A methionine sits at the heart of this site, and four residues of the starting binder already lean on it. Around it lie a proline, a few greasy helix residues and several charged ones. The target is a putative redox protein, a regulator of disulfide bond formation, from Halovivax. The binder is a nanobody, a single antibody domain that reaches its target mostly through three loops, CDR1 to CDR3. Everything below, shapes and outcomes alike, is calculated; nothing has been tested at the bench.

Target sequence: MTNPSDADVTIDSRGATCPGPLMDLIGRVKTLDPGTTVALRTSERNSTTDVPAWLDEAGHDLVEIDEGDDEWTIYLEVT

Starting nanobody: QVQLQESGGGLVQAGGSLRLSCAASGTIASDNIMGWYRQAPGKEREFVATISVDGITNYADSVKGRFTISRDNAKNTVYLQMNSLKPEDTAVYYCAVLSLFRGSVAFADLYWGQGTQVTVSS

Computed backbone of the complex, before any changes:
């Protein structure tokens, strides 16, 4: 995935600092069906470690992390 | 189990002020983040503000300078002082608590209150 619009759901958490992006993700994922792909946009570097750690423990799949200029898009699949 | 009890919502004219409170009870990790989200009719729930046990705050751009979040750690209670209210602030406001069990985001768990209605008339 190279474009957030390719995911089923896009969450834009840019501008929020830790743990805002993770809270946005957790809150949304609880409402989504298995198989849903999610793109989480963040301008917080800590999200690139915090989100994968939460996904692994929660049992969801990390797909990839796309790095831009001072922002990241984290792609995941709900399982 | 965690229970969240919101209070302080109501009807107010534009330019007015309200103060929301949310008391948390039950098993909450000592390392936690409390905050507020809101949901207007026909819209998705959106971030408003958060505050850590250490007092580090975050605000949505739409409320910066108008809303102030604070907490009383001894009472596990979070407050939202809402000033200069606009009709666009009309929503159900939900208290949120993110417990960081074992001090780790990997074991984070998120709890919601039942919500309190805030209505801002023009």

Numbering runs sequentially along each chain, not by an antibody scheme. The methionine is the target's Met23, touched by the binder's Ile33, Tyr37, Thr50 and Leu98. Leu98 and Ile33 also reach target Pro19. Further along CDR3, Val105 meets target Leu22 and Asp50, Ala106 meets Ala53, Phe107 meets Glu57, and Leu110 meets Ile26. Two salt bridges, binder Glu44 to target Arg28 and binder Asp109 to target Lys30, add charge pairing. Each round changes the template, meaning the best design so far, and a change is kept only if the predicted interaction improves.

## Round 1: positions 58, 106 and 108

Three substitutions arrive together: glutamine in place of Asn58, arginine in place of Ala106 and methionine in place of Ala108. In CDR2, Asn58 hydrogen-bonds to target Thr17. In CDR3, Ala106 rests against target Ala53, and the backbone of residue 108 hydrogen-bonds to target Trp54.

The modelled interaction gets much weaker, and the template stays as it was. The model no longer places these three residues reliably, so there are no new contacts to read. A long, charged arginine where a tiny alanine sat is a plausible culprit, but the three changes can't be separated.

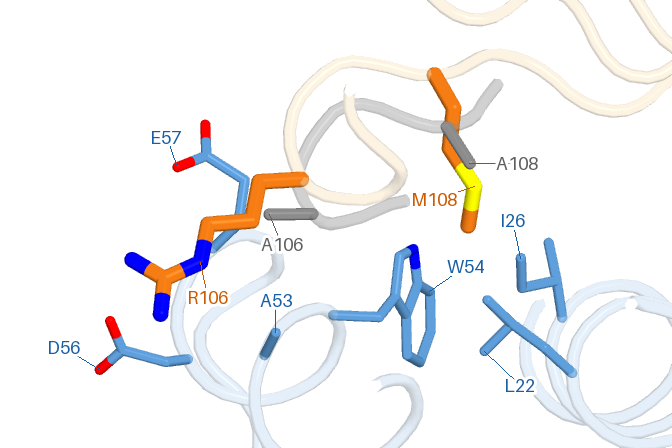
Arginine in place of Ala106 and methionine in place of Ala108 (old side chains gray, new ones orange), near target residues including Ala53, Trp54 and Glu57 (blue). The close-ups each come from a single predicted structure, whose polar contacts are dashed; the text goes by what most predictions agree on, which may be fewer bonds.

## Round 2: position 105

Tyrosine goes in place of Val105, the CDR3 residue that touches target Leu22 and Asp50.

The predicted strength hardly moves, so the valine stays. Tyr105 keeps both old contacts and adds target Cys18 and Pro19, as a larger aromatic side chain might. Why the wider reach brings no predicted gain, the contacts don't say.

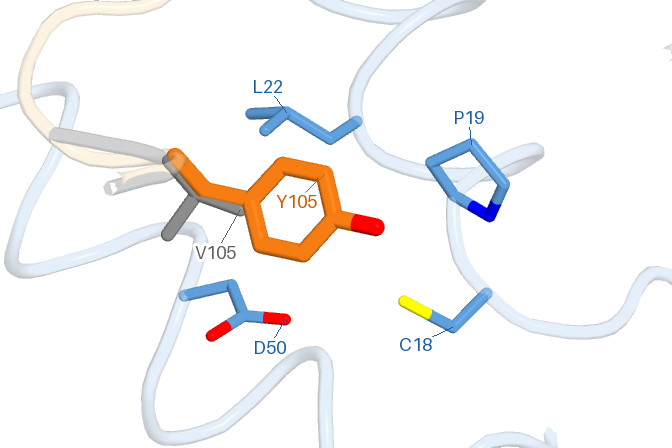
Tyrosine in place of Val105, with target Cys18, Pro19, Leu22 and Asp50.

## Round 3: position 33

Threonine goes in place of Ile33, a CDR1 residue lying against target Pro19 and Met23.

The modelled interaction gets stronger, and Thr33 joins the template. Oddly, it does so while giving up a contact: Thr33 still meets Pro19 but no longer Met23. A small, uncharged, polar side chain may suit this spot better than a bulky greasy one, though the contacts alone don't show why.

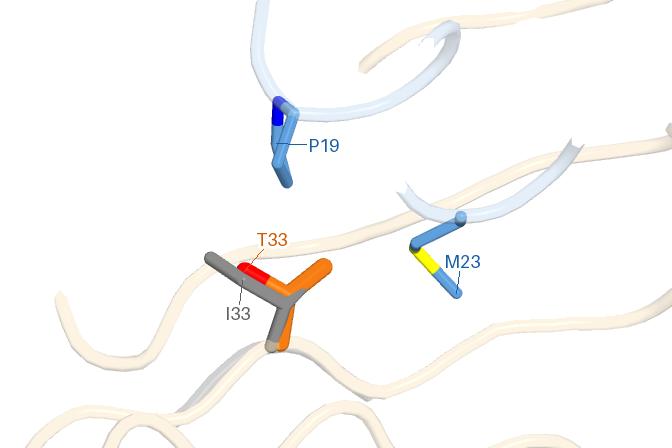
Threonine in place of Ile33, with target Pro19 and Met23.

## Round 4: position 98

Isoleucine goes in place of Leu98, which sits in CDR3 against target Pro19 and Met23.

The predicted interaction weakens, and Leu98 stays. Ile98 holds on to Met23 and picks up target Leu22, but loses Pro19. Elsewhere, the backbone hydrogen bond from Ala108 to target Trp54 and the salt bridge from Asp109 to target Lys30 both disappear. The two side chains are equally greasy and have the same number of atoms, so the difference probably lies in shape: isoleucine branches closer to the backbone.

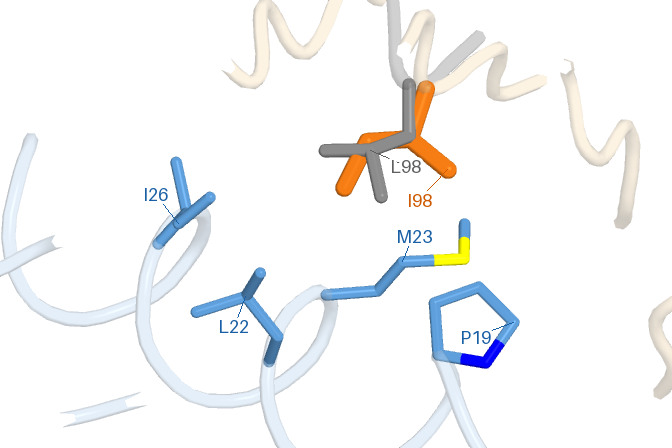
Isoleucine in place of Leu98, with target Pro19, Leu22, Met23 and Ile26.

## Round 5: position 101

Tyrosine goes in place of Phe101, a CDR3 residue with no steady contact with the target.

The modelled interaction gets stronger, and Tyr101 joins Thr33 in the template. The new side chain doesn't settle on the target either. The swap adds only a hydroxyl group, so any benefit is presumably indirect; the contacts offer no explanation.

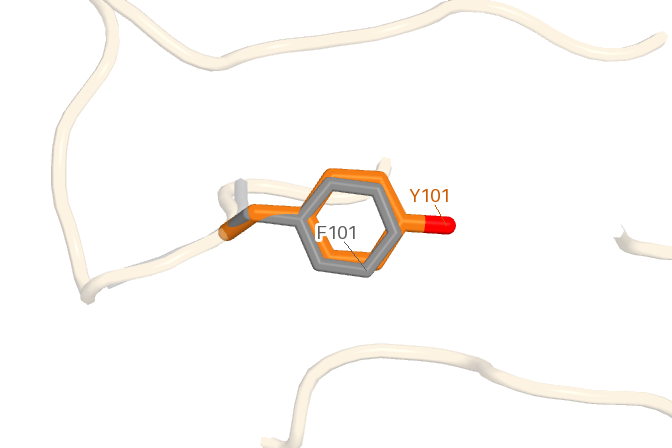
Tyrosine in place of Phe101, with no target residue close enough to be drawn.

## Round 6: position 56

Threonine goes in place of Ile56, a CDR2 residue that makes no steady contact with the target.

The predicted strength stays about level, and the isoleucine remains. Thr56 is just as detached from the target. With no contact to lose or gain, a greasy residue and a polar one seem interchangeable here.

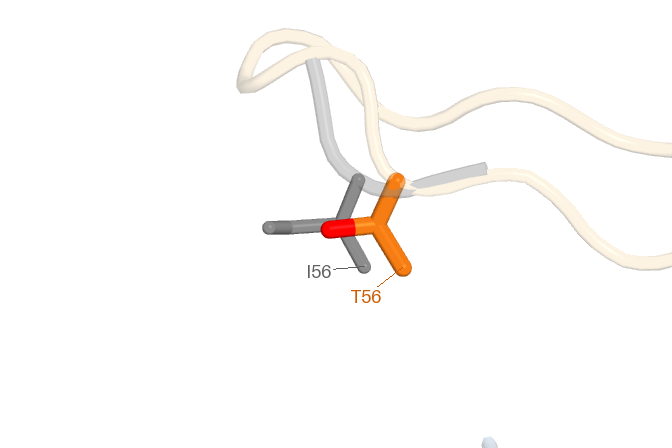
Threonine in place of Ile56, with no target residue close enough to be drawn.

## Round 7: position 110

Phenylalanine goes in place of Leu110. This CDR3 leucine nestles against target Met23 and Ile26, while its backbone hydrogen-bonds to target Lys30.

The modelled interaction gets weaker, so Leu110 stays. Phe110 actually touches more of the target, adding Gly27 and Lys30 to Met23 and Ile26, and the binder's Trp112 gains a hydrogen bond to the backbone of Gly27. What goes missing is the backbone hydrogen bond to Lys30. The bulkier ring may cost that bond, and the extra contacts don't seem to repay it.

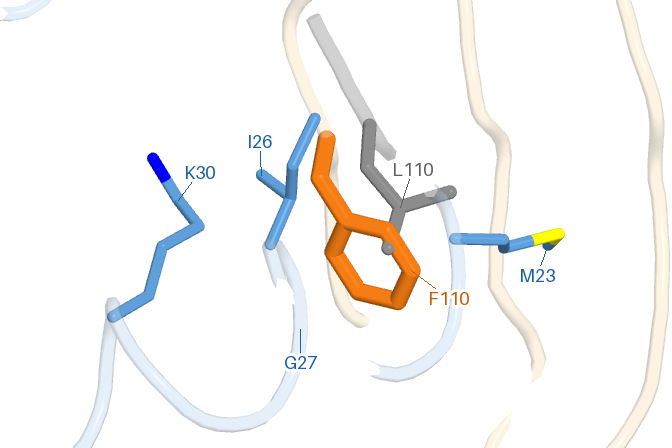
Phenylalanine in place of Leu110, with target Met23, Ile26, Gly27 and Lys30.

## Round 8: positions 96, 98 and 106

Three CDR3 substitutions come together: isoleucine in place of Ala96, isoleucine in place of Leu98 and aspartate in place of Ala106. Ala96 only grazes target Met23, Leu98 sits against Pro19 and Met23, and Ala106 against Ala53.

The predicted interaction becomes much weaker, and none of the three is kept. The model can't settle any of them in a dependable position. Isoleucine at 98 already looked unfavorable alone, and a charged aspartate facing an alanine is a poor match, but the shares of blame stay unknown.

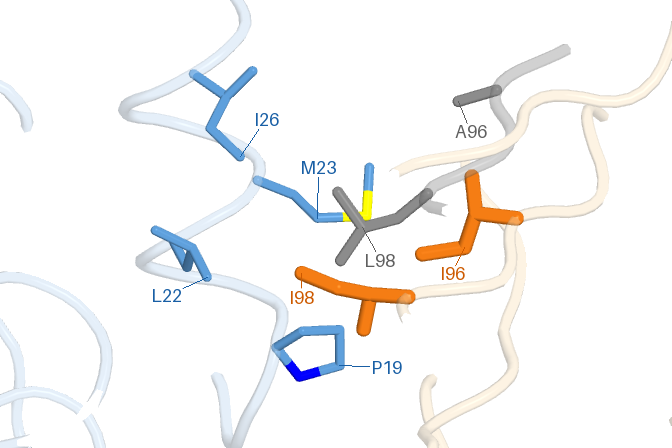
Isoleucine in place of Leu98 and of Ala96, with target Pro19, Leu22, Met23 and Ile26.

## Round 9: positions 33, 101 and 105

This round puts isoleucine in place of Thr33, glycine in place of Tyr101 and phenylalanine in place of Val105. Thr33 touches target Pro19, Tyr101 touches nothing steadily, and Val105 touches Leu22 and Asp50.

The modelled interaction gets weaker, and the template holds. Ile33 still meets Pro19, and Phe105 spreads over Cys18, Pro19, Leu22 and Asp50, yet the Asp109 salt bridge with target Lys30 is lost. Undoing the earlier changes at 33 and 101 fits a setback, though the trio can't be split.

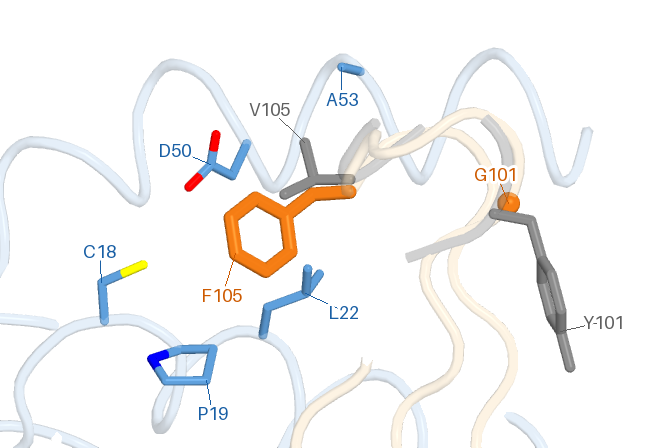
Phenylalanine in place of Val105 and glycine in place of Tyr101, with target Cys18, Pro19, Leu22, Asp50 and Ala53.

## Round 10: position 53

Threonine goes in place of Val53, a CDR2 residue without steady contact with the target.

The predicted strength is essentially unchanged, and the valine stays. Thr53 makes no steady contact either, which probably explains why its added polarity matters so little.

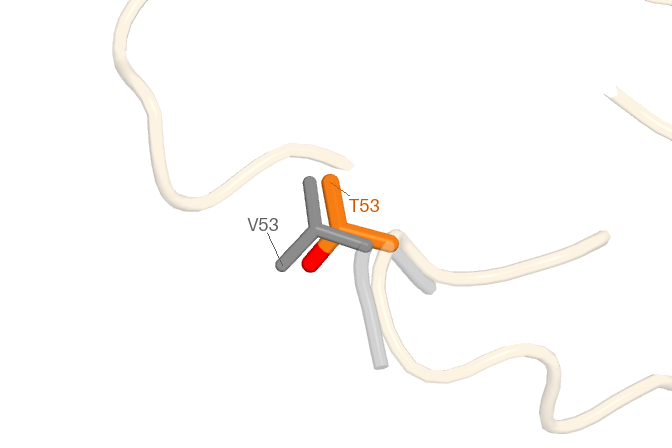
Threonine in place of Val53, with no target residue close enough to be drawn.

## Round 11: positions 31, 52 and 105

Isoleucine goes in place of Asp31, valine in place of Ser52 and tyrosine in place of Val105. Asp31 and Ser52 have no steady contact with the target; Val105 touches Leu22 and Asp50.

The modelled interaction gets stronger, and all three enter the template beside Thr33 and Tyr101. Tyr105 again reaches Cys18 and Pro19 as well as Leu22 and Asp50, Val52 brushes Cys18 and Pro19, and Ile31 stays clear. Elsewhere, Tyr37's side chain gains a hydrogen bond to the backbone of target Asp24, and Glu44 now rests against Arg28. Tyrosine at 105 made little difference alone in an earlier template, so the gain may need the greasier partners or the combination.

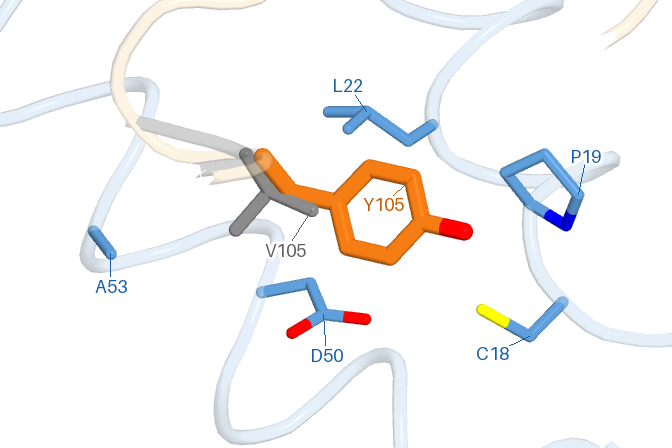
Tyrosine in place of Val105, with target Cys18, Pro19, Leu22, Asp50 and Ala53.

## Round 12: position 107

Serine goes in place of Phe107, the CDR3 residue lying against target Glu57.

The predicted strength is about the same, and Phe107 stays. Ser107 has no steady contact with the target at all. The aromatic ring's contact with a charged glutamate apparently contributes little.

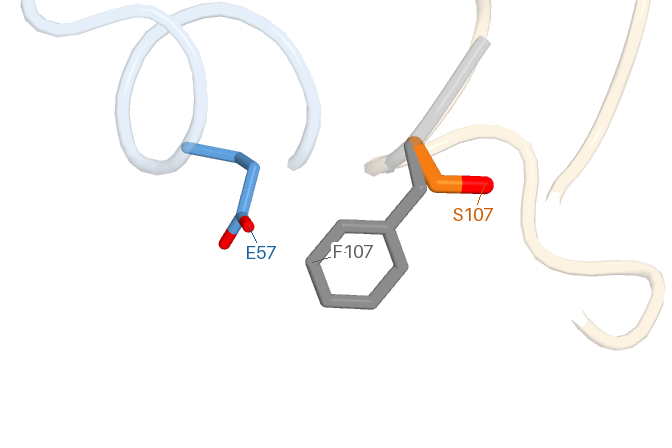
Serine in place of Phe107, with target Glu57.

## Round 13: position 33

Aspartate goes in place of Thr33, which in the current template touches both target Pro19 and Met23.

The modelled interaction gets much weaker, and Thr33 stays. Asp33 keeps Pro19 but loses Met23, while Tyr37's hydrogen bond to the backbone of Asp24 and Glu44's contact with Arg28 vanish too. A negative charge beside a proline and a methionine is probably poorly accommodated.

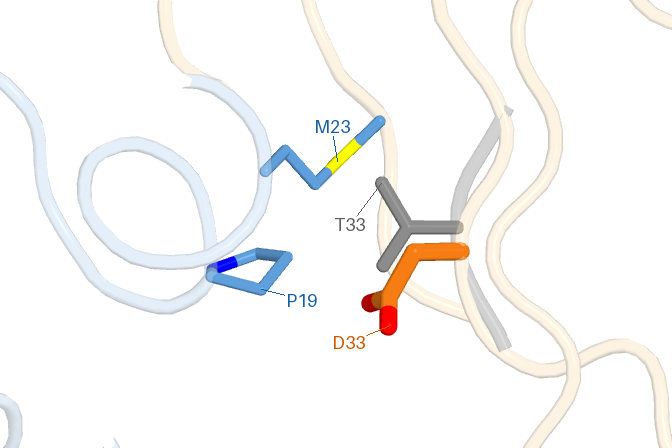
Aspartate in place of Thr33, with target Pro19 and Met23.

## Round 14: position 107

Arginine goes in place of Phe107, again at the contact with target Glu57.

There is no real change in predicted strength, and the phenylalanine remains. Arg107 does form a salt bridge with Glu57, as opposite charges should. That it earns no predicted gain suggests this contact matters little.

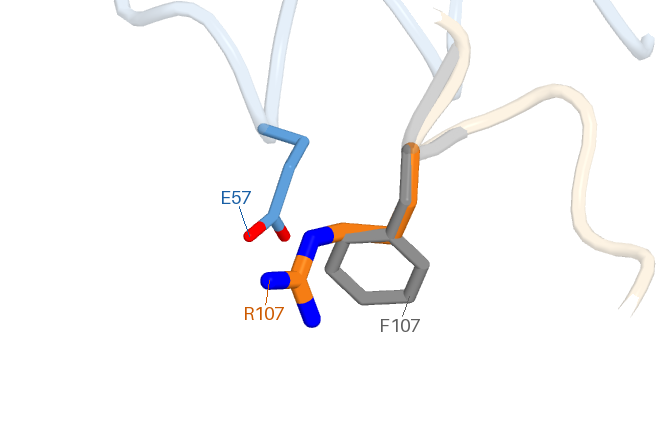
Arginine in place of Phe107, with target Glu57.

## Round 15: positions 31, 33 and 34

Three CDR1 substitutions come together: aspartate in place of Ile31, valine in place of Thr33 and phenylalanine in place of Met34. Thr33 touches target Pro19 and Met23; the other two have no steady contact.

The predicted interaction turns much weaker, and the template is unchanged. Val33 keeps only Pro19, Asp31 and Phe34 touch nothing steadily, and the same Tyr37 and Glu44 contacts drop out as with aspartate at 33. Valine nearly matches threonine in size but lacks its polarity, which may matter, though the three effects can't be untangled.

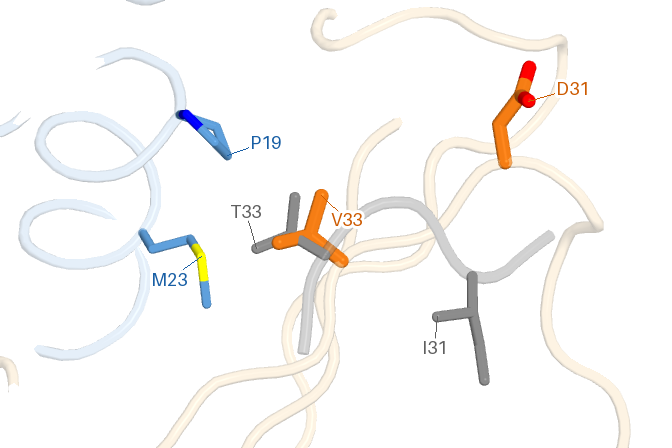
Valine in place of Thr33 and aspartate in place of Ile31, with target Pro19 and Met23.

## Round 16: position 32

Arginine goes in place of Asn32, a CDR1 residue that just grazes target Pro19.

The modelled interaction gets weaker, and Asn32 stays. Arg32 loses even that light touch. A long, charged side chain probably finds little to pair with beside a proline.

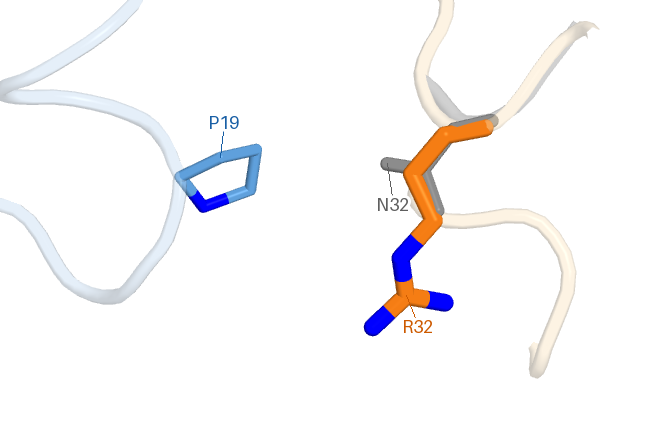
Arginine in place of Asn32, with target Pro19.

## The final design

The best design is the template from round 11, with isoleucine at 31, threonine at 33, valine at 52, tyrosine at 101 and tyrosine at 105. Its predicted interaction is much stronger than the starting nanobody's.

Final nanobody: QVQLQESGGGLVQAGGSLRLSCAASGTIASINTMGWYRQAPGKEREFVATIVVDGITNYADSVKGRFTISRDNAKNTVYLQMNSLKPEDTAVYYCAVLSLYRGSYAFADLYWGQGTQVTVSS

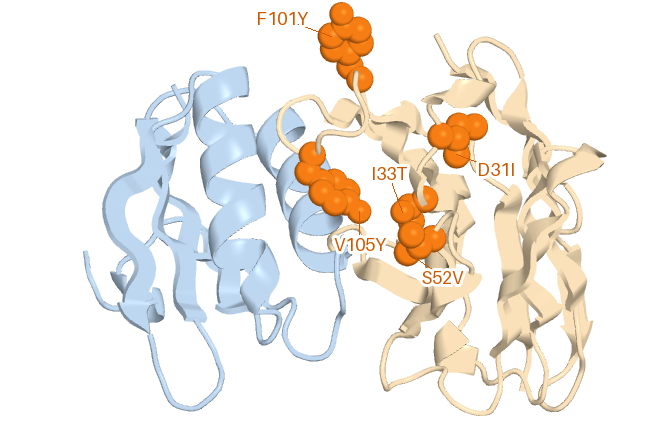
The whole final complex, with the target in pale blue, the binder in pale orange and the side chains that differ from the start as orange spheres.

## What this target wants from a binder

The predictions favor a snug, mostly greasy contact around target Pro19, Leu22, Met23 and Ile26. Leucine suits positions 98 and 110: isoleucine at 98 and phenylalanine at 110 each weaken the modelled interaction alone, even where they find new contacts. Position 33 favors threonine, small, polar and uncharged. Isoleucine there is predicted to be worse and aspartate much worse; valine appears only in a losing group.

At 105, tyrosine covers Cys18, Pro19, Leu22 and Asp50, but its value shows only in company. Ala106, against target Ala53, is best left small, a cautious lesson because arginine and aspartate were tried there only within groups. The backbone hydrogen bonds from 108 to Trp54 and from 110 to Lys30 look worth protecting, as do Tyr37's bonds to Asp24 and Glu44's contact with Arg28, though neither of those framework residues was varied.

Away from the core, tyrosine at 101 is favored for reasons the contacts don't reveal, while 53, 56 and 107 tolerate change with little predicted effect. What to avoid is new charge in CDR1 near Pro19 and Met23, and extra bulk chosen merely to touch more of the target.